Engineer: What surface does this antibody Fv cover on its target, an acyl carrier protein from Hyphomicrobiales?

Target: MSELQAAKAVLSRALFIPEAMIGDDADISAVKPMDSLAFESLVLEIERHLGVEFDVVRLIGVKSVRDLAAVLEKAG

Starting design: VH: EVKLVESGGGLVKPGGSLKLSCAASGFTLSSYRMSWVRQTADKRLEWVASIYPRGETDYSGSVKGRFTISRDIARNILYLQMSSLRSEDTAMYYCARSNHRSYYFDYWGQGTLVTVSA VL: DVVVTQTPLSLPVSLGDQASISCRSSQSSEEYFALNPLEWYLQKPGQSPKLLIYKVSNRASGVPDRFSGSGSGTDFTLKISRVEAEDLGVYYCFQVYKDTYTFGGGTKLEIK

Backbone model:
């Protein structure tokens, strides 16, 4: 699974949106507004994908699906 | 009970070196983001460095290249190796903990004083 | 570089007054994933700093409801509705942006 597909899968599970509706270069805020519960779910889905703890500081500055994929690649 | 105890502070001349320690108890140090934060005499706070659960490190621009944050996981001790010390490094140095799911420091030690003076 | 500016630097009050402390950051905290990582700490005399407010407006455990935080973007405020003696000390705002952690310069709350 490419890190881009992993980013879509993580977002799909955290936001309850089909992967097919998430574009490779989509601005994540355009996919669905983020609230505190969704953010916590996203962090948990990232940790499930990585198999290790993930520090939320690493998400600061992430805007697009491709940005998230880069974060997952670096953490993995 | 979470506890952080800093040690190793003292008087040092400019250009000198000093290694600070922070003994952690009540939690596993490698499960948290650990940081050094310093406070100068005018009460200003400055983040110095952090080490993440997986061992990555970040430094403030003011200390990068001169200071090294590290840890001994087996002993549950955080370190700050300071080199090329300057008078502006004079401060109370705190060890601080953060949950990796939050941005803030939830526990702080009582600090250890470093004085850099000719 | 992120710059975080607090005003005023010193805030003399009488007990029972309302107090207001401003924090301005050169970098917006409203990035999508950051969810307003703007915090406030209080350092009482002879103590280490302690968390007061996280994510702009959420009171930490044990913090009285006379403390409230507000703001968005680059501008934030801490208010104390009725100052008590135990509220005296230095208040700091704090922001994380990317891999940089920045404190404001501090505001000393003191008796007139």
């Amino acid at each position: 699974m490419s890190e881009l597909q992993a980013a879509k899968a993580v977002l799909s599970r955290a936001l309850f949106i089909p992967e097919a509706m998430i574009g490779d270069d989509a601005d994540i805020s355009a996919v669905k507004p983020m609230d505190s519960l969704a953010f916590e779910s996203l962090v948990l889905e990232i940790e499930r994908h990585l198999g290790v703890e993930f520090d939320v500081v690493r998400l600061i500055g992430v805007k697009s699906v491709r940005d998230l994929a880069a974060v997952l690649e670096k953490a993995g | 009970e979470v506890k952080l105890v800093e040690s190793g502070g003292g008087l040092v001349k400019p250009g000198g070196s000093l290694k600070l320690s922070c003994a952690a108890s009540g939690f596993t140090l490698s499960s948290y983001r650990m940081s050094w934060v310093r406070q100068t005499a005018d009460k200003r706070l400055e983040w110095v460095a952090s080490i993440y659960p997986r061992g990555e490190t970040d430094y403030s621009g003011s200390v990068k290249g001169r200071f090294t944050i590290s840890r001994d996981i087996a002993r549950n001790i955080l370190y700050l190796q300071m080199s090329s010390l300057r008078s502006e490094d004079t401060a109370m140095y705190y060890c601080a903990r953060s949950n990796h799911r939050s941005y803030y420091f939830d526990y702080w030690g009582q600090g250890t004083l470093v004085t850099v003076s000719a | 570089d992120v710059v975080v500016t607090q005003t005023p630097l010193s805030l003399p009050v009488s007990l029972g007054d309302q107090a207001s402390i401003s924090c301005r950051s050169s970098q917006s905290s409203e990035e999508y994933f950051a969810l307003n990582p703007l915090e406030w700490y209080l350092q009482k005399p002879g103590q280490s700093p302690k968390l007061l407010i996280y994510k702009v407006s959420n009171r930490a455990s044990g913090v009285p409801d006379r403390f409230s935080g507000s703001g968005s973007g680059t501008d934030f405020t801490l208010k104390i509705s009725r100052v008590e003696a135990e509220d005296l000390g230095v208040y700091y705002c704090f922001q994380v942006y990317k891999d940089t952690y920045t404190f404001g310069g501090g505001t000393k709350l003191e008796i007139k």

Analyst: It covers a largely helical face with a hydrophobic patch, including target F39, V57 and I60, bordered by charged E47, D55 and R58. Numbering is sequential along each chain rather than by an antibody scheme. All structures and binding outcomes here are computed, not measured, and may be mistaken.

Engineer: What does heavy-chain R54D do? This CDR-H2 arginine rests against target V52 and hydrogen-bonds to the A75 backbone.

Analyst: The prediction is essentially unchanged, so the starting design remains the working design. The aspartate only grazes target A75, and heavy-chain E56 loses its salt bridge to target R58. The contacts don't explain why those losses are tolerated.

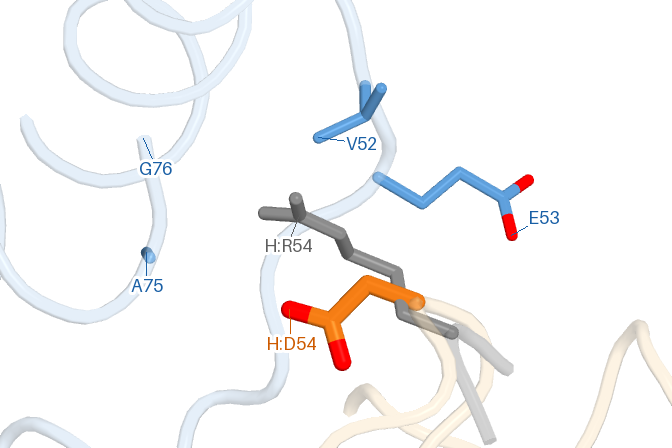
Heavy-chain R54D, with the old side chain in gray, the new one in orange, and target V52, E53 and A75 in blue. The close-ups each come from a single predicted structure, whose polar contacts are dashed; the text goes by what most predictions agree on, which may be fewer bonds.

Engineer: And heavy-chain D58N+R101P? D58 forms a salt bridge with target R58, while R101 in CDR-H3 pairs with target E47 and touches V43.

Analyst: This mutant underperforms badly in silico and has no reliable docked structure. Lost charges or a proline-distorted loop could be responsible, but the effects can't be separated.

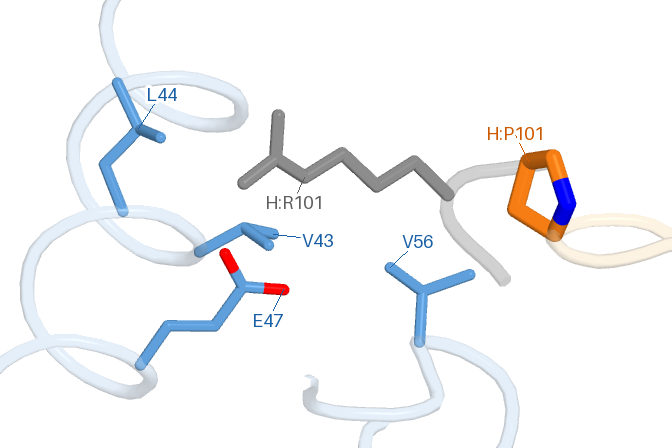
Heavy-chain R101P with target V43, L44, E47 and V56.

Engineer: In CDR-L3, light-chain V96 sits against target V57 and I60. How does V96Y fare?

Analyst: It is disfavored by the calculation, and its binding arrangement is uncertain. A tyrosine ring may be too bulky for this spot.

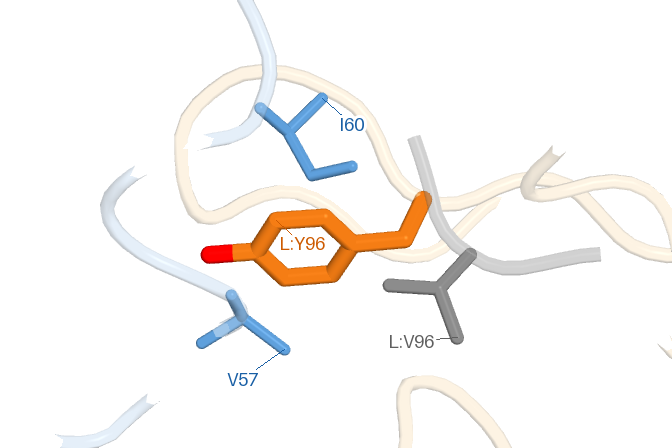
Light-chain V96Y with target V57 and I60.

Engineer: What about heavy-chain R33I+H100P? R33 in CDR-H1 pairs with target D55. H100 touches target E53 and D55, hydrogen-bonds to E47, and makes a backbone hydrogen bond with V56.

Analyst: The pair comes out behind in the prediction, with no trustworthy placement. Isoleucine cannot form a salt bridge, and proline lacks both histidine's polar ring and a backbone NH, so either might hurt.

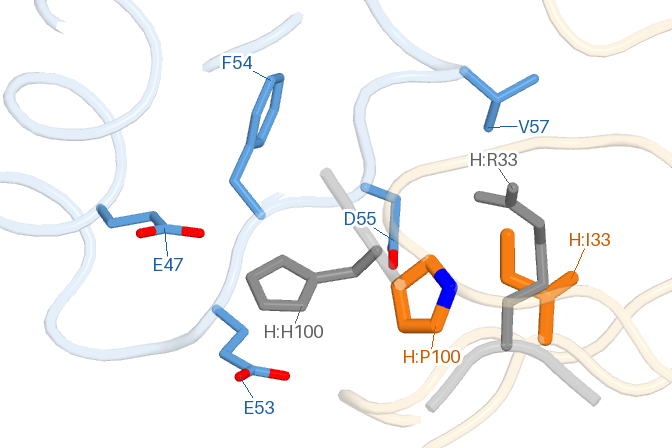
Heavy-chain R33I+H100P with target E47, E53, F54, D55 and V57.

Engineer: Take heavy-chain R33P + light-chain Y32R. R33 bridges to target D55, and Y32 in CDR-L1 lies against target I28, S29 and M34 while hydrogen-bonding to the K32 backbone.

Analyst: The mutant ties with the working design in silico and isn't kept. The proline hardly reaches target D55, and heavy-chain H100 loses its backbone bond to target V56. Light-chain R32 touches target I28, S29 and K63 and gains a salt bridge with D27, which may offset those losses.

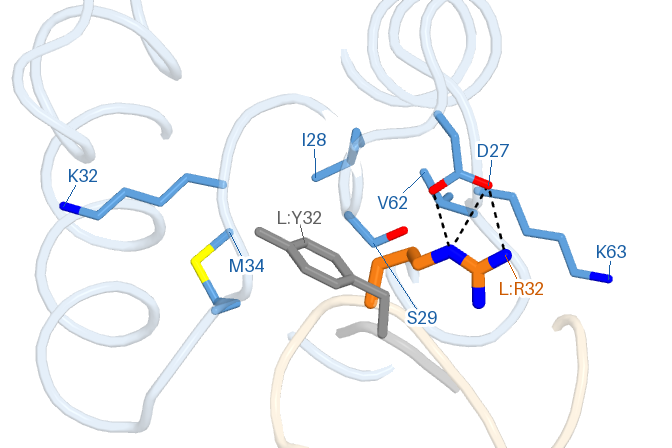
Light-chain Y32R with target D27, I28, S29, M34 and K63.

Engineer: Light-chain S29 makes no consistent contact with the target. What happens with S29I?

Analyst: The calculation is indifferent, and the serine stays. Isoleucine finds no lasting contact either. Light-chain L35 picks up target I60 while light-chain V96 loses target V57, perhaps an even trade.

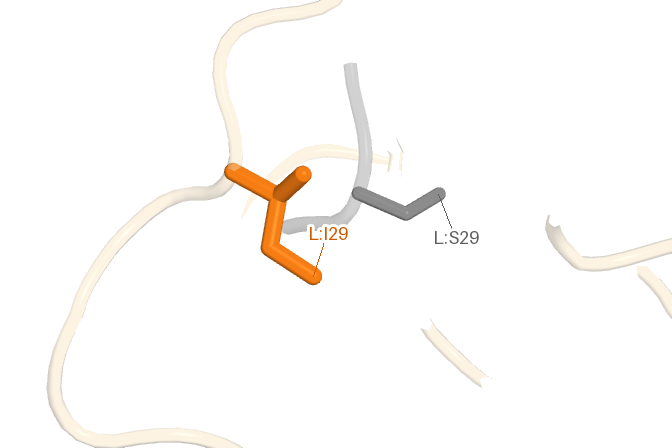
Light-chain S29I, with no target residue near enough to draw.

Engineer: Heavy-chain E56 in CDR-H2 forms a salt bridge with target R58. How does E56D compare?

Analyst: It outperforms in silico and becomes the working design. Aspartate keeps the bridge, and heavy-chain Y52 gains contact with target V57, though heavy-chain R33 lies less closely against target D55. The shorter acid may hold the same charge pair with less flexibility.

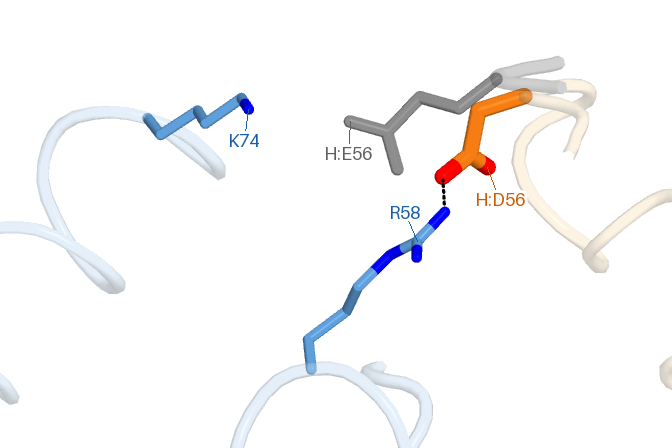
Heavy-chain E56D with target R58 and K74.

Engineer: What if heavy-chain R33, still paired with target D55, is mutated alone, as R33Q?

Analyst: The calculation disfavors it. Glutamine makes no stable contact, heavy-chain H100 lets go of target E47, E53 and D55, and heavy-chain D56 ends up near the like-charged target D55. The arginine probably helps balance this acidic region, although the R33P combination suggests its loss can be offset.

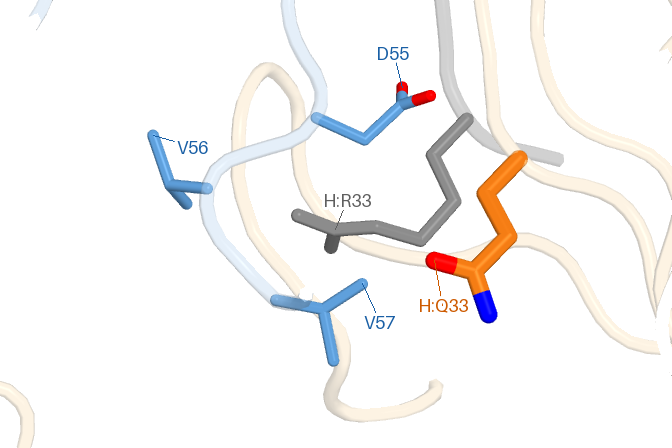
Heavy-chain R33Q with target D55, V56 and V57.

Engineer: Heavy-chain Y52 lies across target D55, V57 and R58. What does Y52E give?

Analyst: A mutant that comes out behind in the prediction. Glutamate bridges to target R58, but heavy-chain D58 loses its own bridge there. The new acid also sits close to target D55 and gives up V57, so repulsion and poorer packing are plausible costs.

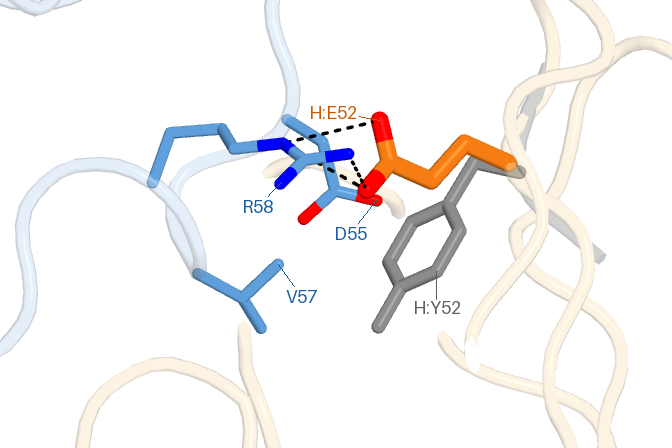
Heavy-chain Y52E with target D55, V57 and R58.

Engineer: Consider heavy-chain R101I + light-chain L35T. R101 pairs with target E47, and L35 leans on target F39.

Analyst: Together they underperform in silico. Isoleucine drops the salt bridge and just brushes target V56, while threonine still meets F39. The missing charge is a reasonable suspect, but neither mutation is isolated.

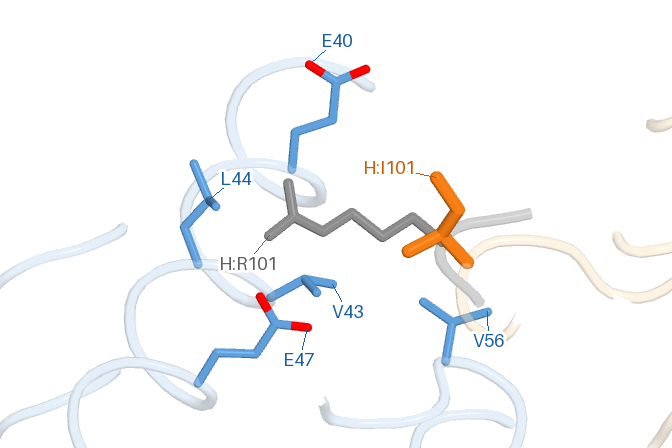
Heavy-chain R101I with target V43, L44, E47 and V56.

Engineer: Light-chain F33 nestles among target I28, M34, F39, L42, L59 and V62. What comes of F33L?

Analyst: It is favored by the calculation and joins heavy-chain E56D in the working design. Leucine keeps target I28, M34, L42 and V62, loses F39 and L59, and adds a backbone hydrogen bond with V62. A smaller hydrophobic side chain may let the loop settle close enough for that bond.

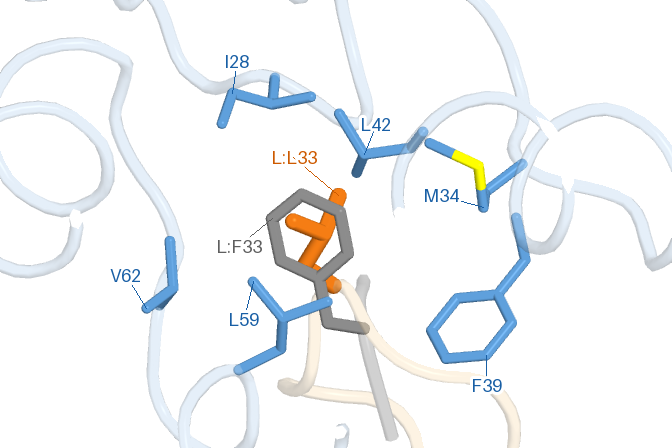
Light-chain F33L with target I28, M34, F39, L42, L59 and V62.

Engineer: On that background, how is heavy-chain R54D + light-chain A34G? R54 contacts target V52 and the A75 backbone, and A34 touches target F39, L59 and I60.

Analyst: The prediction puts it behind. Neither new residue holds a contact, and light-chain L33 slips off target L42. Glycine removes a methyl group and may loosen the loop, but its share of the loss is unclear.

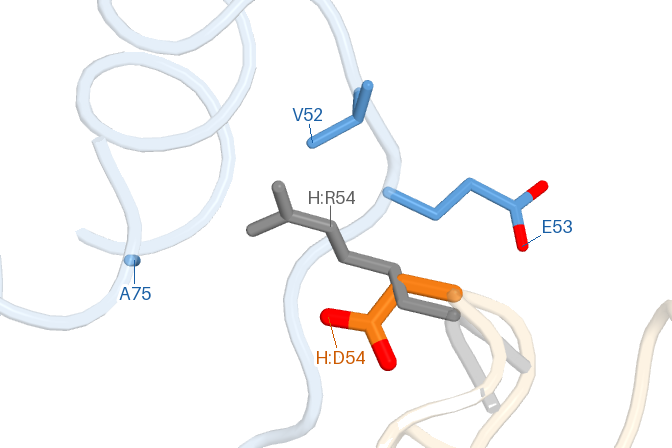
Heavy-chain R54D with target V52, E53 and A75.

Engineer: And heavy-chain R54D by itself, replacing that same contact with target V52 and A75?

Analyst: It underperforms in silico, so the glycine isn't needed for a setback. Aspartate doesn't engage the target, probably lacking arginine's reach. Since this mutation is neutral in the starting design, its cost seems to depend on the surrounding sequence.

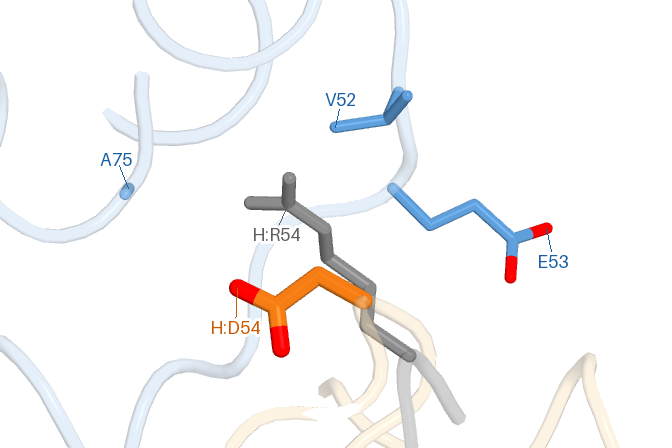
Heavy-chain R54D alone, with target V52, E53 and A75.

Engineer: What about heavy-chain R54Y + light-chain Y101H? R54 has those same partners, and Y101 in CDR-L3 only skims target V57.

Analyst: The calculation strongly disfavors the pair. Tyrosine keeps target V52 without the A75 hydrogen bond, histidine still skims V57, and light-chain Y97 loses target I60. These modest shifts don't account for so large a drop.

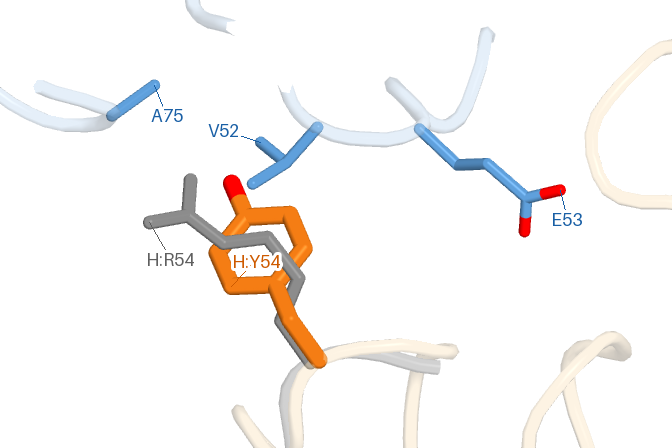
Heavy-chain R54Y with target V52, E53 and A75.

Engineer: Heavy-chain D56 is paired with target R58. Where does D56N land?

Analyst: It comes out behind in the prediction. Asparagine makes only a glancing contact with target R58. Because it is nearly the same size as aspartate, the negative charge is probably what matters.

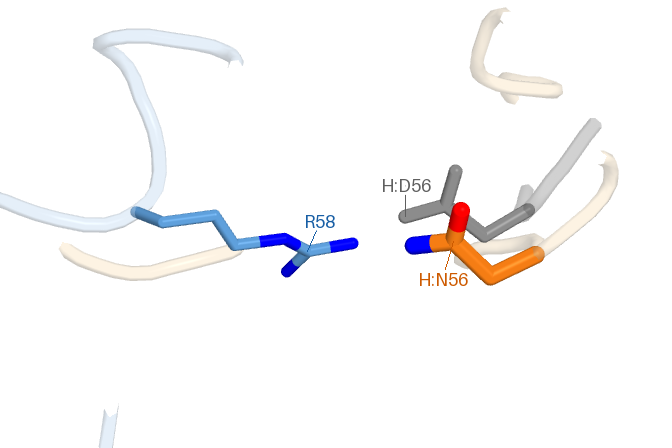
Heavy-chain D56N with target R58.

Engineer: How about heavy-chain S31D+R33L? S31 is just within reach of target E53, and R33 bridges to target D55.

Analyst: This mutant falls far behind in the prediction, and no dependable complex emerges. Adding an acid and removing a base both make CDR-H1 more negative, which likely suits the acidic target surface poorly.

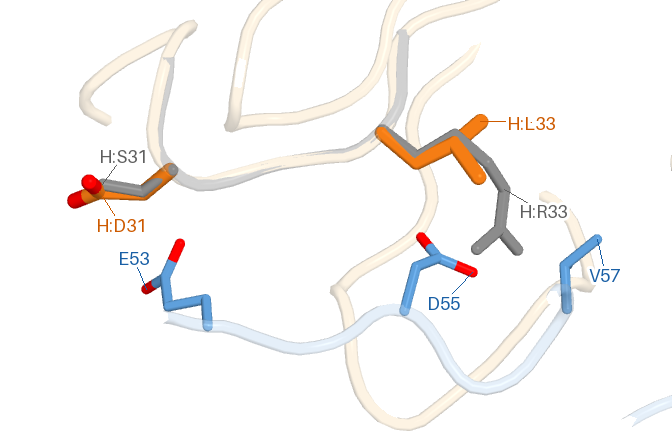
Heavy-chain S31D+R33L laid onto the earlier design's pose, with target E53, D55 and V57.

Engineer: Heavy-chain D56 and D58 each pair with target R58. What does D56Y+D58N do?

Analyst: It underperforms by a wide margin in silico. Tyrosine lies against target R58, and asparagine has no persistent partner. Packing apparently cannot replace the charge pairing, in line with D56N, though the individual contributions are unresolved.

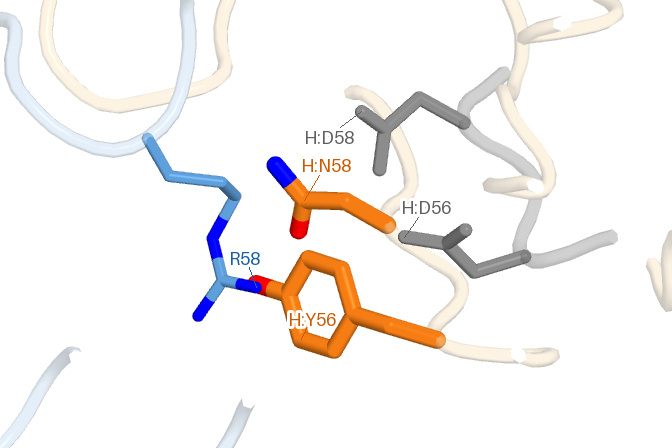
Heavy-chain D56Y+D58N with target R58.

Engineer: And heavy-chain Y103L + light-chain V96I? Y103 in CDR-H3 covers target V56, V57 and I60, and V96 touches target V57 and I60.

Analyst: This mutant is favored by the calculation and becomes the working design. Both new residues keep their predecessors' partners. Light-chain L33 regains target F39, and light-chain A34 meets target M34 and D35, while light-chain Y97 loses target I60. Branched aliphatic side chains may fit this patch more snugly, but neither mutation can be credited alone.

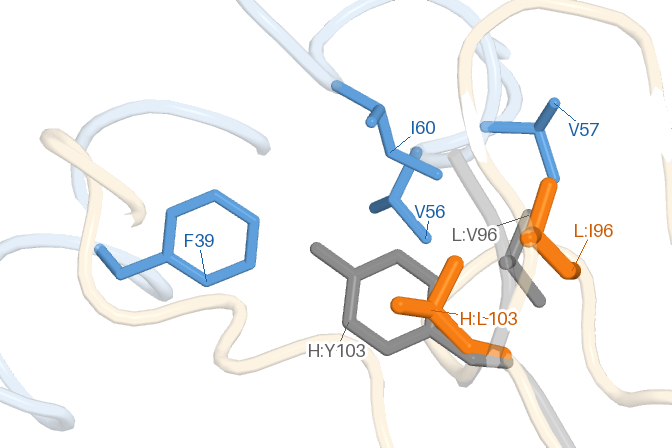
Heavy-chain Y103L + light-chain V96I with target F39, V56, V57 and I60.

Engineer: Which design is best overall?

Analyst: The one carrying heavy-chain E56D+Y103L and light-chain F33L+V96I. It far outperforms the starting design in silico, with moderate confidence in the modelled interface.

Final design: VH: EVKLVESGGGLVKPGGSLKLSCAASGFTLSSYRMSWVRQTADKRLEWVASIYPRGDTDYSGSVKGRFTISRDIARNILYLQMSSLRSEDTAMYYCARSNHRSLYFDYWGQGTLVTVSA VL: DVVVTQTPLSLPVSLGDQASISCRSSQSSEEYLALNPLEWYLQKPGQSPKLLIYKVSNRASGVPDRFSGSGSGTDFTLKISRVEAEDLGVYYCFQIYKDTYTFGGGTKLEIK

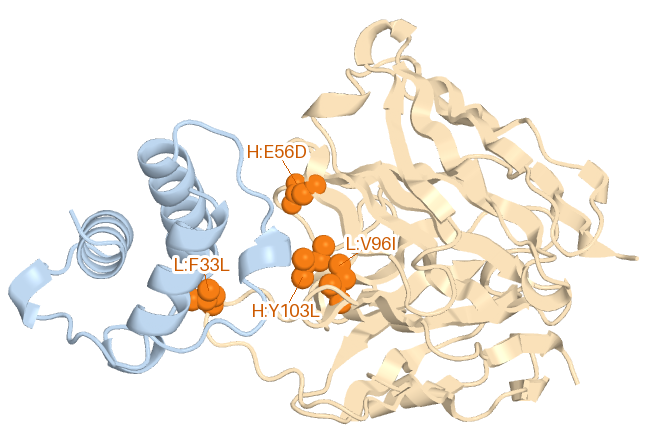
The whole final complex, with the target in pale blue, the binder in pale orange, and side chains that differ from the start as orange spheres.

Engineer: So what does this target want from a binder?

Analyst: The predictions favor medium-sized aliphatic side chains on the hydrophobic patch. Light-chain L33 fits among target I28, F39, L42, L59 and V62, with light-chain L35 alongside, while heavy-chain L103 and light-chain I96 cover target V57 and I60.

Around the patch, they favor matched charges: heavy-chain D56 and D58 for target R58, heavy-chain R33 for target D55, and heavy-chain R101 for target E47, though the evidence for heavy-chain D58 and R101 comes from combined mutations. The best design also retains heavy-chain Y52 across target D55, V57 and R58, heavy-chain H100 bonded to target E47 and V56, and heavy-chain R54 reaching the target A75 backbone.

The calculations argue against neutralizing the acids facing target R58, adding acids near target E53 and D55, or placing tyrosine at light-chain position 96. Prolines in CDR-H3 are suspect too, although they appear only alongside other mutations.